Scientist: How does a nanobody grip a mostly helical surface where greasy side chains lie close to charged and polar ones? The target is the flagellar secretion chaperone FliS from unclassified Candidatus Tectomicrobia.

The target sequence is: MNARNSYAAYRDVGVKTASPVQLVVLLYEGAVKHIRKGEALLQGEDTFHEAAEHLLKAMGIITELAGVLKPHASPELARNLSGIYQYVLGLISKSLRERDPEALPEAAGIMESLGAAWREISQGAA

The starting nanobody is: DVQLQASGGGSVQAGGSLRLSCVASQNISDFVFVGWYRQVPGSQRERVALISDDKTYYAGSVEGRFTISRDNAKNSIYLQMNNLKPEDSAVYYCRALSFKTYWGQGTQVTVSS

Folding the sequences together gives this model.
Amino acid sequence: MNARNSYAAYRDVGVKTASPVQLVVLLYEGAVKHIRKGEALLQGEDTFHEAAEHLLKAMGIITELAGVLKPHASPELARNLSGIYQYVLGLISKSLRERDPEALPEAAGIMESLGAAWREISQGAA
Amino acid sequence: DVQLQASGGGSVQAGGSLRLSCVASQNISDFVFVGWYRQVPGSQRERVALISDDKTYYAGSVEGRFTISRDNAKNSIYLQMNNLKPEDSAVYYCRALSFKTYWGQGTQVTVSS
Repeated sequence: MNARNSYAAYRDVGVKTASPVQLVVLLYEGAVKHIRKGEALLQGEDTFHEAAEHLLKAMGIITELAGVLKPHASPELARNLSGIYQYVLGLISKSLRERDPEALPEAAGIMESLGAAWREISQGAA
Repeated sequence: DVQLQASGGGSVQAGGSLRLSCVASQNISDFVFVGWYRQVPGSQRERVALISDDKTYYAGSVEGRFTISRDNAKNSIYLQMNNLKPEDSAVYYCRALSFKTYWGQGTQVTVSS
């Protein structure tokens, strides 16, 4: 079962009861969680397979974020977000190819900063 | 690297108004979020107002009194603050977020009773 299928089950629960912004927040949180788990596992011995499962799940979530946001974003916002997501996907892919967690704190940090901003507007928008 | 220059703070009596400005060193339409935060000593920075795309978002405590706006031609973000209250006293920071978070240096707002 790939990260896309696990993500779809998670999304189904959230989408049925959540606003679009709430879904976006959940996706960002999931991506950060999996990036950080993958980072920790890459620092361990003999845990690369487990790390890769988490990192692939994170990449799937980031890909799904683009799909969730694009119908509601202006062309300019969509371009900005696409550039950011491609950069983060590149950092995760590099980490997988090299079995090296060095790029993962940056990947998680970018996603966490964006997710936090979305969370702030979901909680304070009146 | 992005530079944000905040200005327009000062001292004002309760009920008064101030207008904050933040000038960015690059096109502000390149960011996913731009806006204003504030911080009282000993507390975390809190969101005051944000713009993403064409939509604006406000903290409940300032809604109806504060208005965020932007001028892309001048690479500037503004916060019009009306009917100021002593609890609005804080250092106000502009923020721009894309690949990184960029903060302005802050500008002090002090509202007297």

Colleague: It has to cover nonpolar surface while leaving polar groups with partners or water. All structures and outcomes here are computed, not measured. Numbering is sequential along each chain, with no antibody scheme.

At the start, binder V32, F33, L50, Y57, L97 and F99 cover the target's hydrophobic patches. Binder D30 and R95 form salt bridges with target R79 and E120, respectively, while binder S29, Y37 and D53 supply hydrogen bonds.

Scientist: What does Y57R/L97S do, in CDR2 and CDR3?

Colleague: Predicted affinity falls sharply. Originally, binder Y57 rests on target I121, and binder L97 on target S113 and L114. Polar replacements may weaken that cover, but the candidate has no reliable pose in which to check.

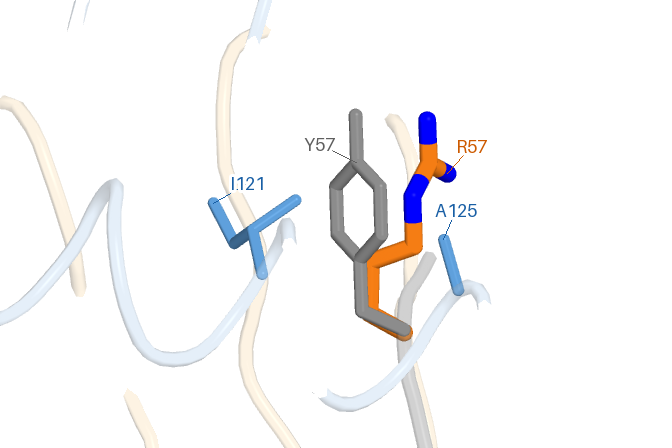
Binder Y57R near target I121 and A125, with the old side chain gray, the new one orange and target residues blue. Only one of the repeated predictions is pictured each time, with dashes for its possible hydrogen bonds; only those that persist from model to model count as bonds in the text.

Scientist: And V32E/F99D, in CDR1 and CDR3?

Colleague: It is a far poorer predicted binder. The valine lies against target L77, L81 and L114, and the phenylalanine against target G83, I84 and Y87. The new contacts are uncertain, but burying carboxylates on such nonpolar patches is probably costly.

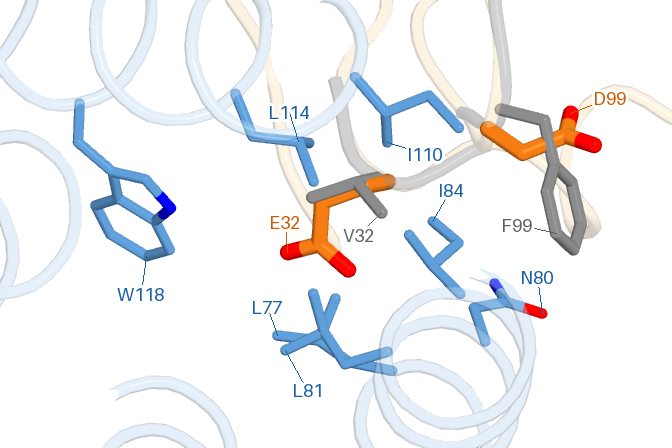
V32E/F99D overlaid on the earlier pose, near target L77, L81, I84 and L114.

Scientist: How about D53A in CDR2 with R95P in CDR3?

Colleague: Predicted affinity drops steeply, with no dependable placement. Alanine cannot reproduce the aspartate's hydrogen bonds to target S74, and proline cannot form the salt bridge to target E120. Proline might also distort the binder's backbone.

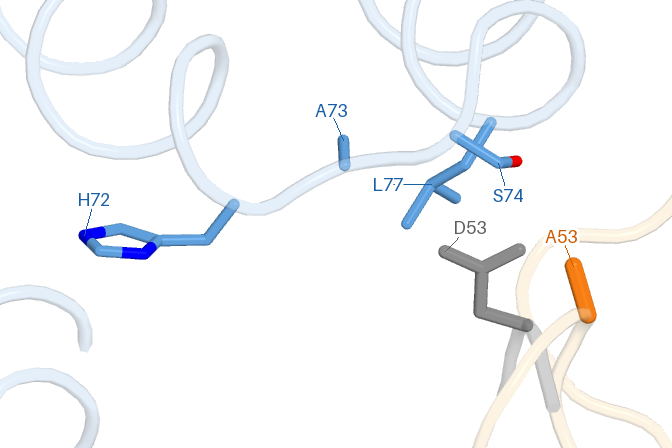
D53A overlaid on the earlier pose, beside target A73, S74 and L77.

Scientist: What happens with D53W/Y57M?

Colleague: The candidate is a much poorer predicted binder. A bulky indole replaces the small acid beside target S74 and L77, and a flexible chain replaces the ring on target I121. Crowding or lost hydrogen bonds could be responsible, though the arrangement is unresolved.

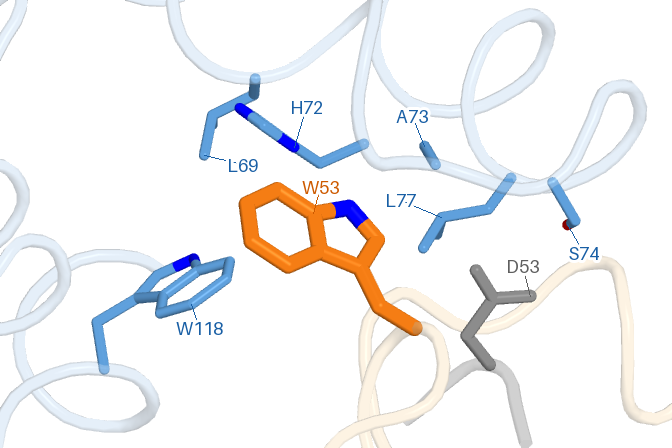
D53W near target H72, S74, L77 and W118.

Scientist: Suppose the tryptophan comes with a CDR1 replacement, as D30E/D53W?

Colleague: Predicted affinity again falls a long way. Glutamate keeps the charge that pairs with target R79 but lengthens its reach. The shared tryptophan beside target S74 is a suspect, yet neither candidate isolates it or gives a trustworthy pose.

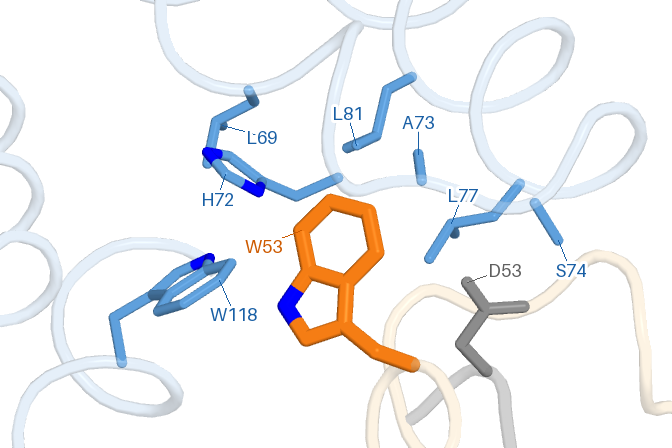
D53W among target L69, S74, L77 and L81.

Scientist: How does F33L/Y57F fare?

Colleague: It is far poorer as a predicted binder, and its placement is unclear. Binder F33 fits against target A117, W118 and I121, a space that leucine may fill less well. Y57F also removes a hydroxyl from the ring on target I121, so either could matter.

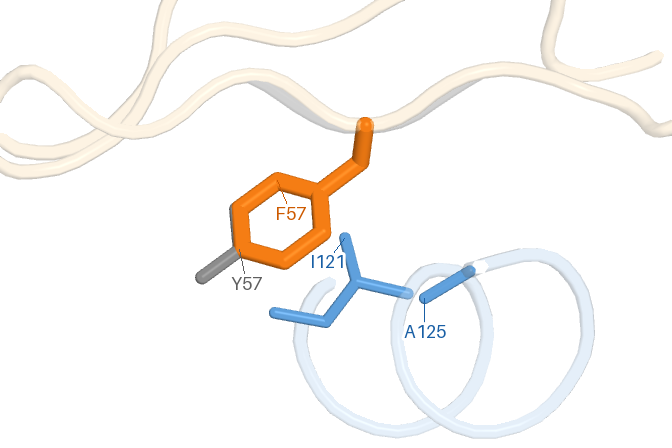
Y57F overlaid on the earlier pose, next to target I121 and A125.

Scientist: What about F33A/D53E?

Colleague: Predicted affinity falls. Alanine removes the ring that meets target W118, while glutamate lengthens the acid that bonds to target S74. Both plausibly spoil the fit, but there is no firm structure to confirm it.

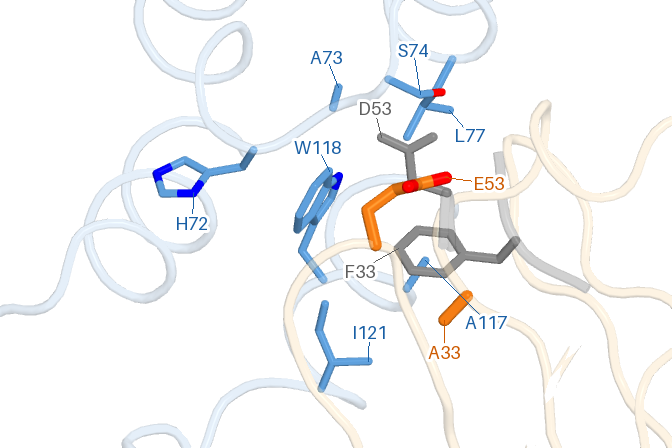
F33A/D53E with target S74, L77, A117, W118 and I121.

Scientist: And F31W/S52G, in CDR1 and CDR2?

Colleague: There is a large fall in predicted affinity, so the starting design remains the current lead. Binder F31 only grazes target N80, as binder S52 does target L77. With no reliable new pose, those light contacts leave the loss unexplained.

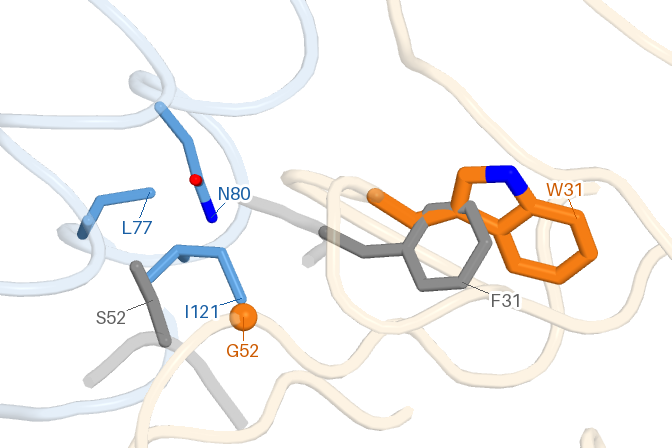
F31W/S52G near target L77, N80 and I121.

Scientist: What comes of Y57N/F99K?

Colleague: Predicted affinity rises sharply, and this becomes the current lead. Binder N57 keeps contact with target I121 and adds G124. Binder K99 still lies along target I84 and Y87, exchanging G83 for I110. Lysine's hydrocarbon stem may cover this patch while its charged tip stays solvated, although the two replacements' contributions cannot be separated.

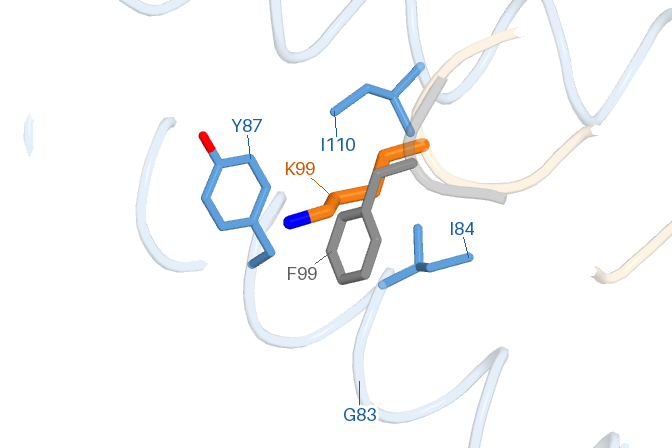
F99K beside target G83, I84, Y87 and I110.

Scientist: On that background, what does S29A/Y58P do, in CDR1 and CDR2?

Colleague: It is a better predicted binder, and both replacements carry forward. Alanine gives up the hydrogen bond to target E76 but keeps a backbone bond to target N80. Binder position 58 has no lasting target contact before or after.

The pose moves, and binder R95 gains a salt bridge to target E120 that the preceding lead lacks. Meanwhile, binder D53 loses contact with target L77 and the S74 backbone, and binder N57 leaves target I121. The benefit may be indirect, since the local contacts don't explain it.

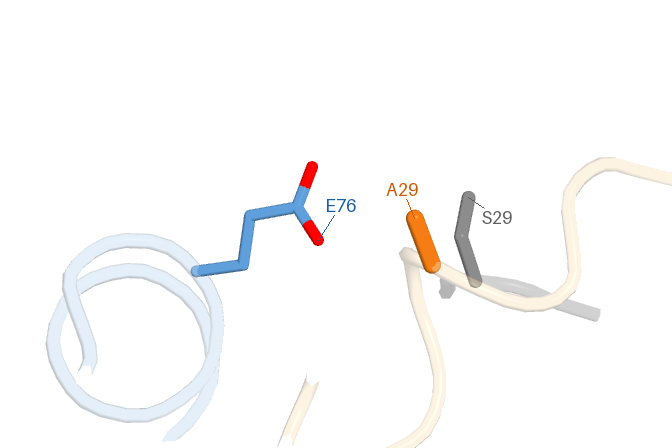
S29A beside target E76.

Scientist: How does D30H/S98I, in CDR1 and CDR3, compare?

Colleague: Predicted affinity falls far below the current lead's. Before and after, binder position 30 only brushes target N80, and position 98 makes glancing contact with target I84 and L114. These contacts offer no explanation.

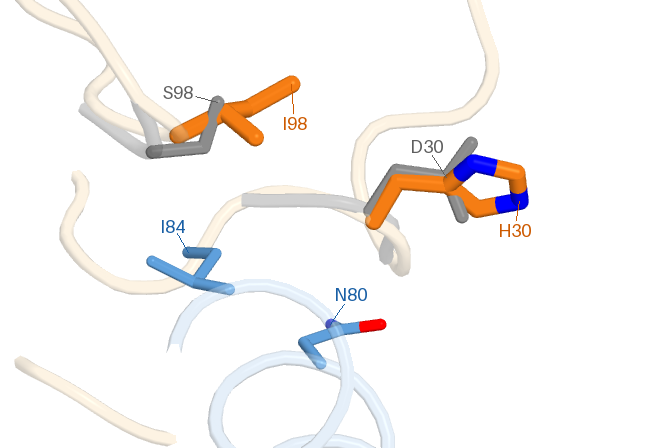
D30H/S98I near target N80 and I84.

Scientist: What if two tyrosines go in, S52Y/L97Y?

Colleague: That gives a much poorer predicted binder. In the current lead, binder S52 sits against target L77 and W118, and binder L97 against target S113. The rings may be too large for these spaces, though their placement is uncertain.

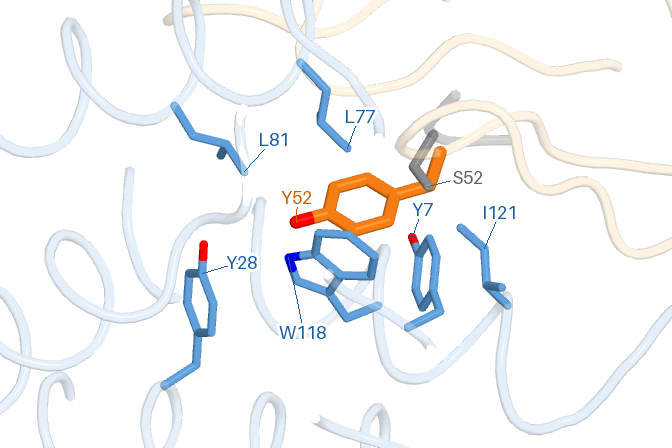
S52Y overlaid on the earlier pose, among target L77, L81, W118 and I121.

Scientist: And F33L/S98M?

Colleague: Predicted affinity drops heavily. Phenylalanine contacts target L114, A117, W118 and I121, whereas leucine only skims A117 and I121. Methionine, like serine, hardly reaches target I84 and L114. As the binder shifts, its R47 loses a salt bridge to target E120 and its L50 leaves target A117. Lost aromatic packing is a plausible cause.

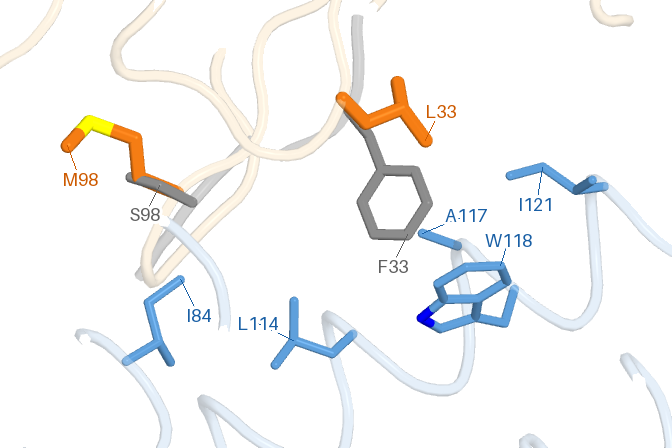
F33L/S98M with target I84, L114, A117, W118 and I121.

Scientist: What is the effect of A29D/K99V?

Colleague: The candidate is a far poorer predicted binder. Aspartate preserves the backbone bond to target N80, but may be repelled by target E76. Valine holds target I84 and I110 yet misses Y87, perhaps because it is too short. Binder R47 also loses its salt bridge to target E120.

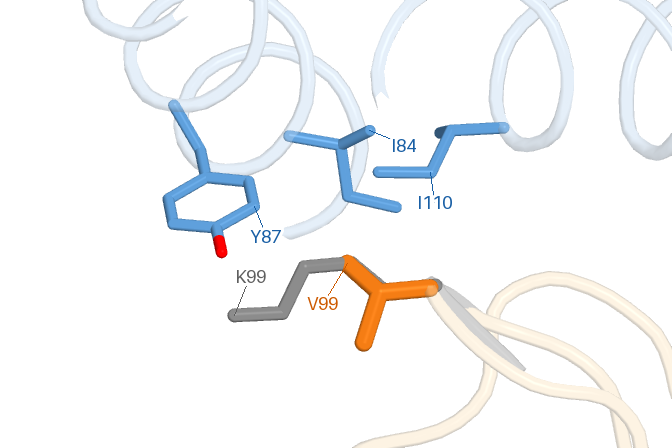
K99V beside target I84, Y87 and I110.

Scientist: How about A29R/N57Y?

Colleague: Predicted affinity rises, making this the current lead. Binder R29 lies against target E76 and forms a salt bridge with it, while its backbone bonds to target R79 and N80. The restored Y57 meets target I121, whereas N57 has no stable contact in the preceding lead. Both charge pairing and hydrophobic cover may help.

The pose also adjusts. Binder F31 gains a backbone bond to target N80, and framework Y37 and E46 settle against target E120 and A126, respectively. In exchange, binder F33 leaves target L114, binder L50 leaves target A117, and binder R47 loses its salt bridge.

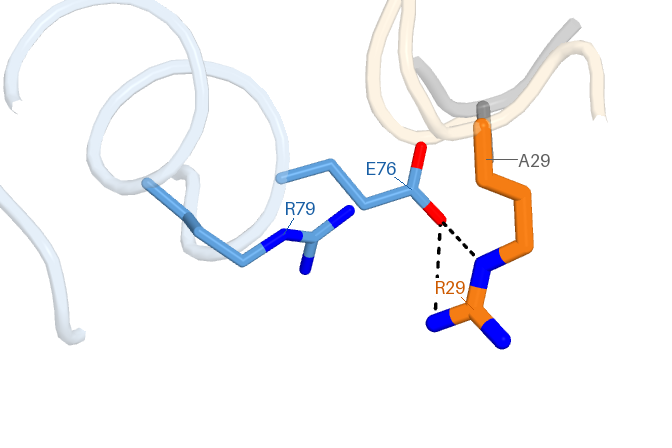
A29R next to target E76 and R79.

Scientist: What does R29S/F33A do?

Colleague: Predicted affinity falls steeply. Serine offers target E76 a hydrogen bond in place of the salt bridge, and alanine retains target I121 but loses A117 and W118. In the shifted pose, binder V32 moves onto those two residues and abandons target L81 and L114. Losses at both replaced positions probably contribute.

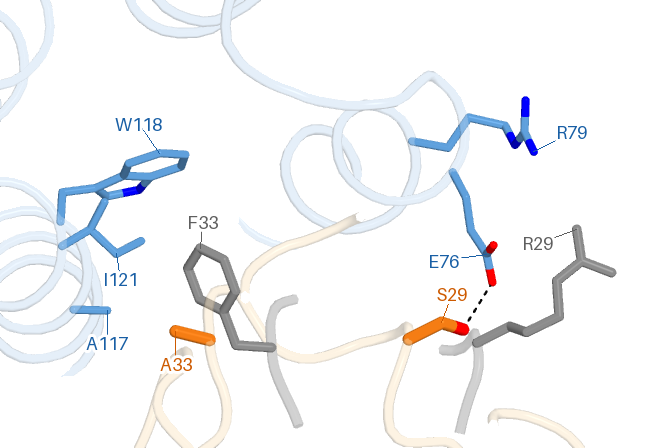
R29S/F33A with target E76, R79, A117, W118 and I121.

Scientist: And S52E/K99Y?

Colleague: It is a much poorer predicted binder. Serine scarcely meets target L77, while glutamate presses against target W118, possibly an unfavorable setting for a charge. Tyrosine keeps target I84 and Y87 and bonds to the G83 backbone, but loses I110. Binder D53 trades a bond to target E76 for bonds to S74, and binder F31 loses its bond to target N80. New contacts alone do not ensure a gain.

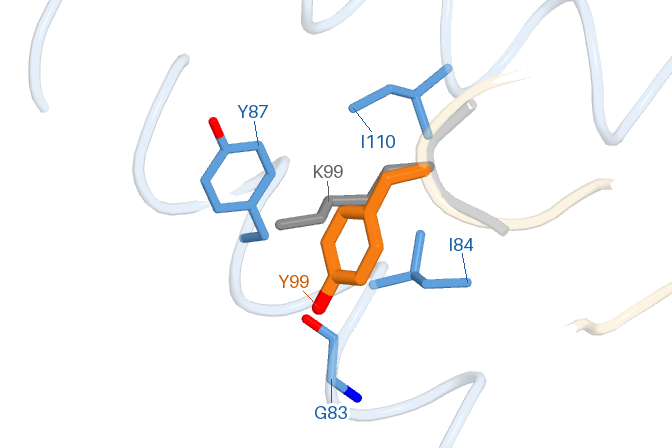
K99Y beside target G83, I84, Y87 and I110.

Scientist: Which design comes out best overall?

Colleague: The lead produced by A29R/N57Y, a far better predicted binder than the start, with a confidently modelled interface. Its net replacements are S29R/Y58P/F99K.

Its sequence is: DVQLQASGGGSVQAGGSLRLSCVASQNIRDFVFVGWYRQVPGSQRERVALISDDKTYPAGSVEGRFTISRDNAKNSIYLQMNNLKPEDSAVYYCRALSKKTYWGQGTQVTVSS

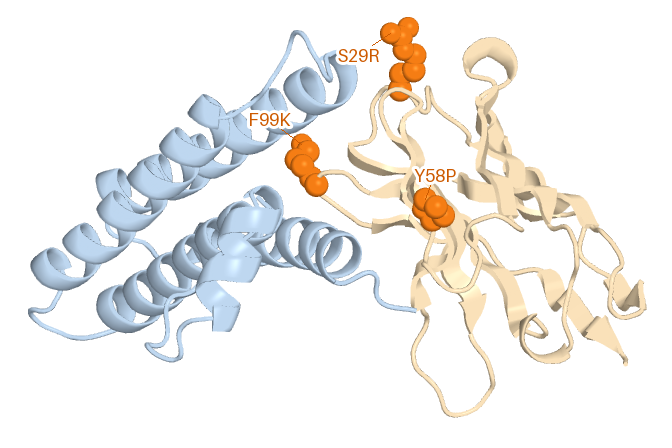
The whole final complex, with the target pale blue, the binder pale orange and side chains that differ from the start as orange spheres.

Scientist: So what does this target want from a binder?

Colleague: The predictions favor a hydrophobic center with matched polar partners around it. In the center, binder V32 covers target L81 and L114, aromatic F33 covers target A117, W118 and I121, and binder L97 meets target L114. Binder L50 and Y57 lie on target I121, although asparagine at 57 also appears in improved candidates.

Around it, the favored design pairs binder R29 and R70 with target E76, and binder D30 with target R79. Framework Y37 and R47 hydrogen-bond to target E120, binder D53 bonds to the backbone of target E76 and L77, and the long binder K99 spans target I84, Y87 and I110.

The predictions disfavor candidates that shrink binder F33, replace D53 or L97, put acids at 29, 32 or 99, or enlarge S52. Because every candidate carries two replacements, these preferences for single positions remain inferences.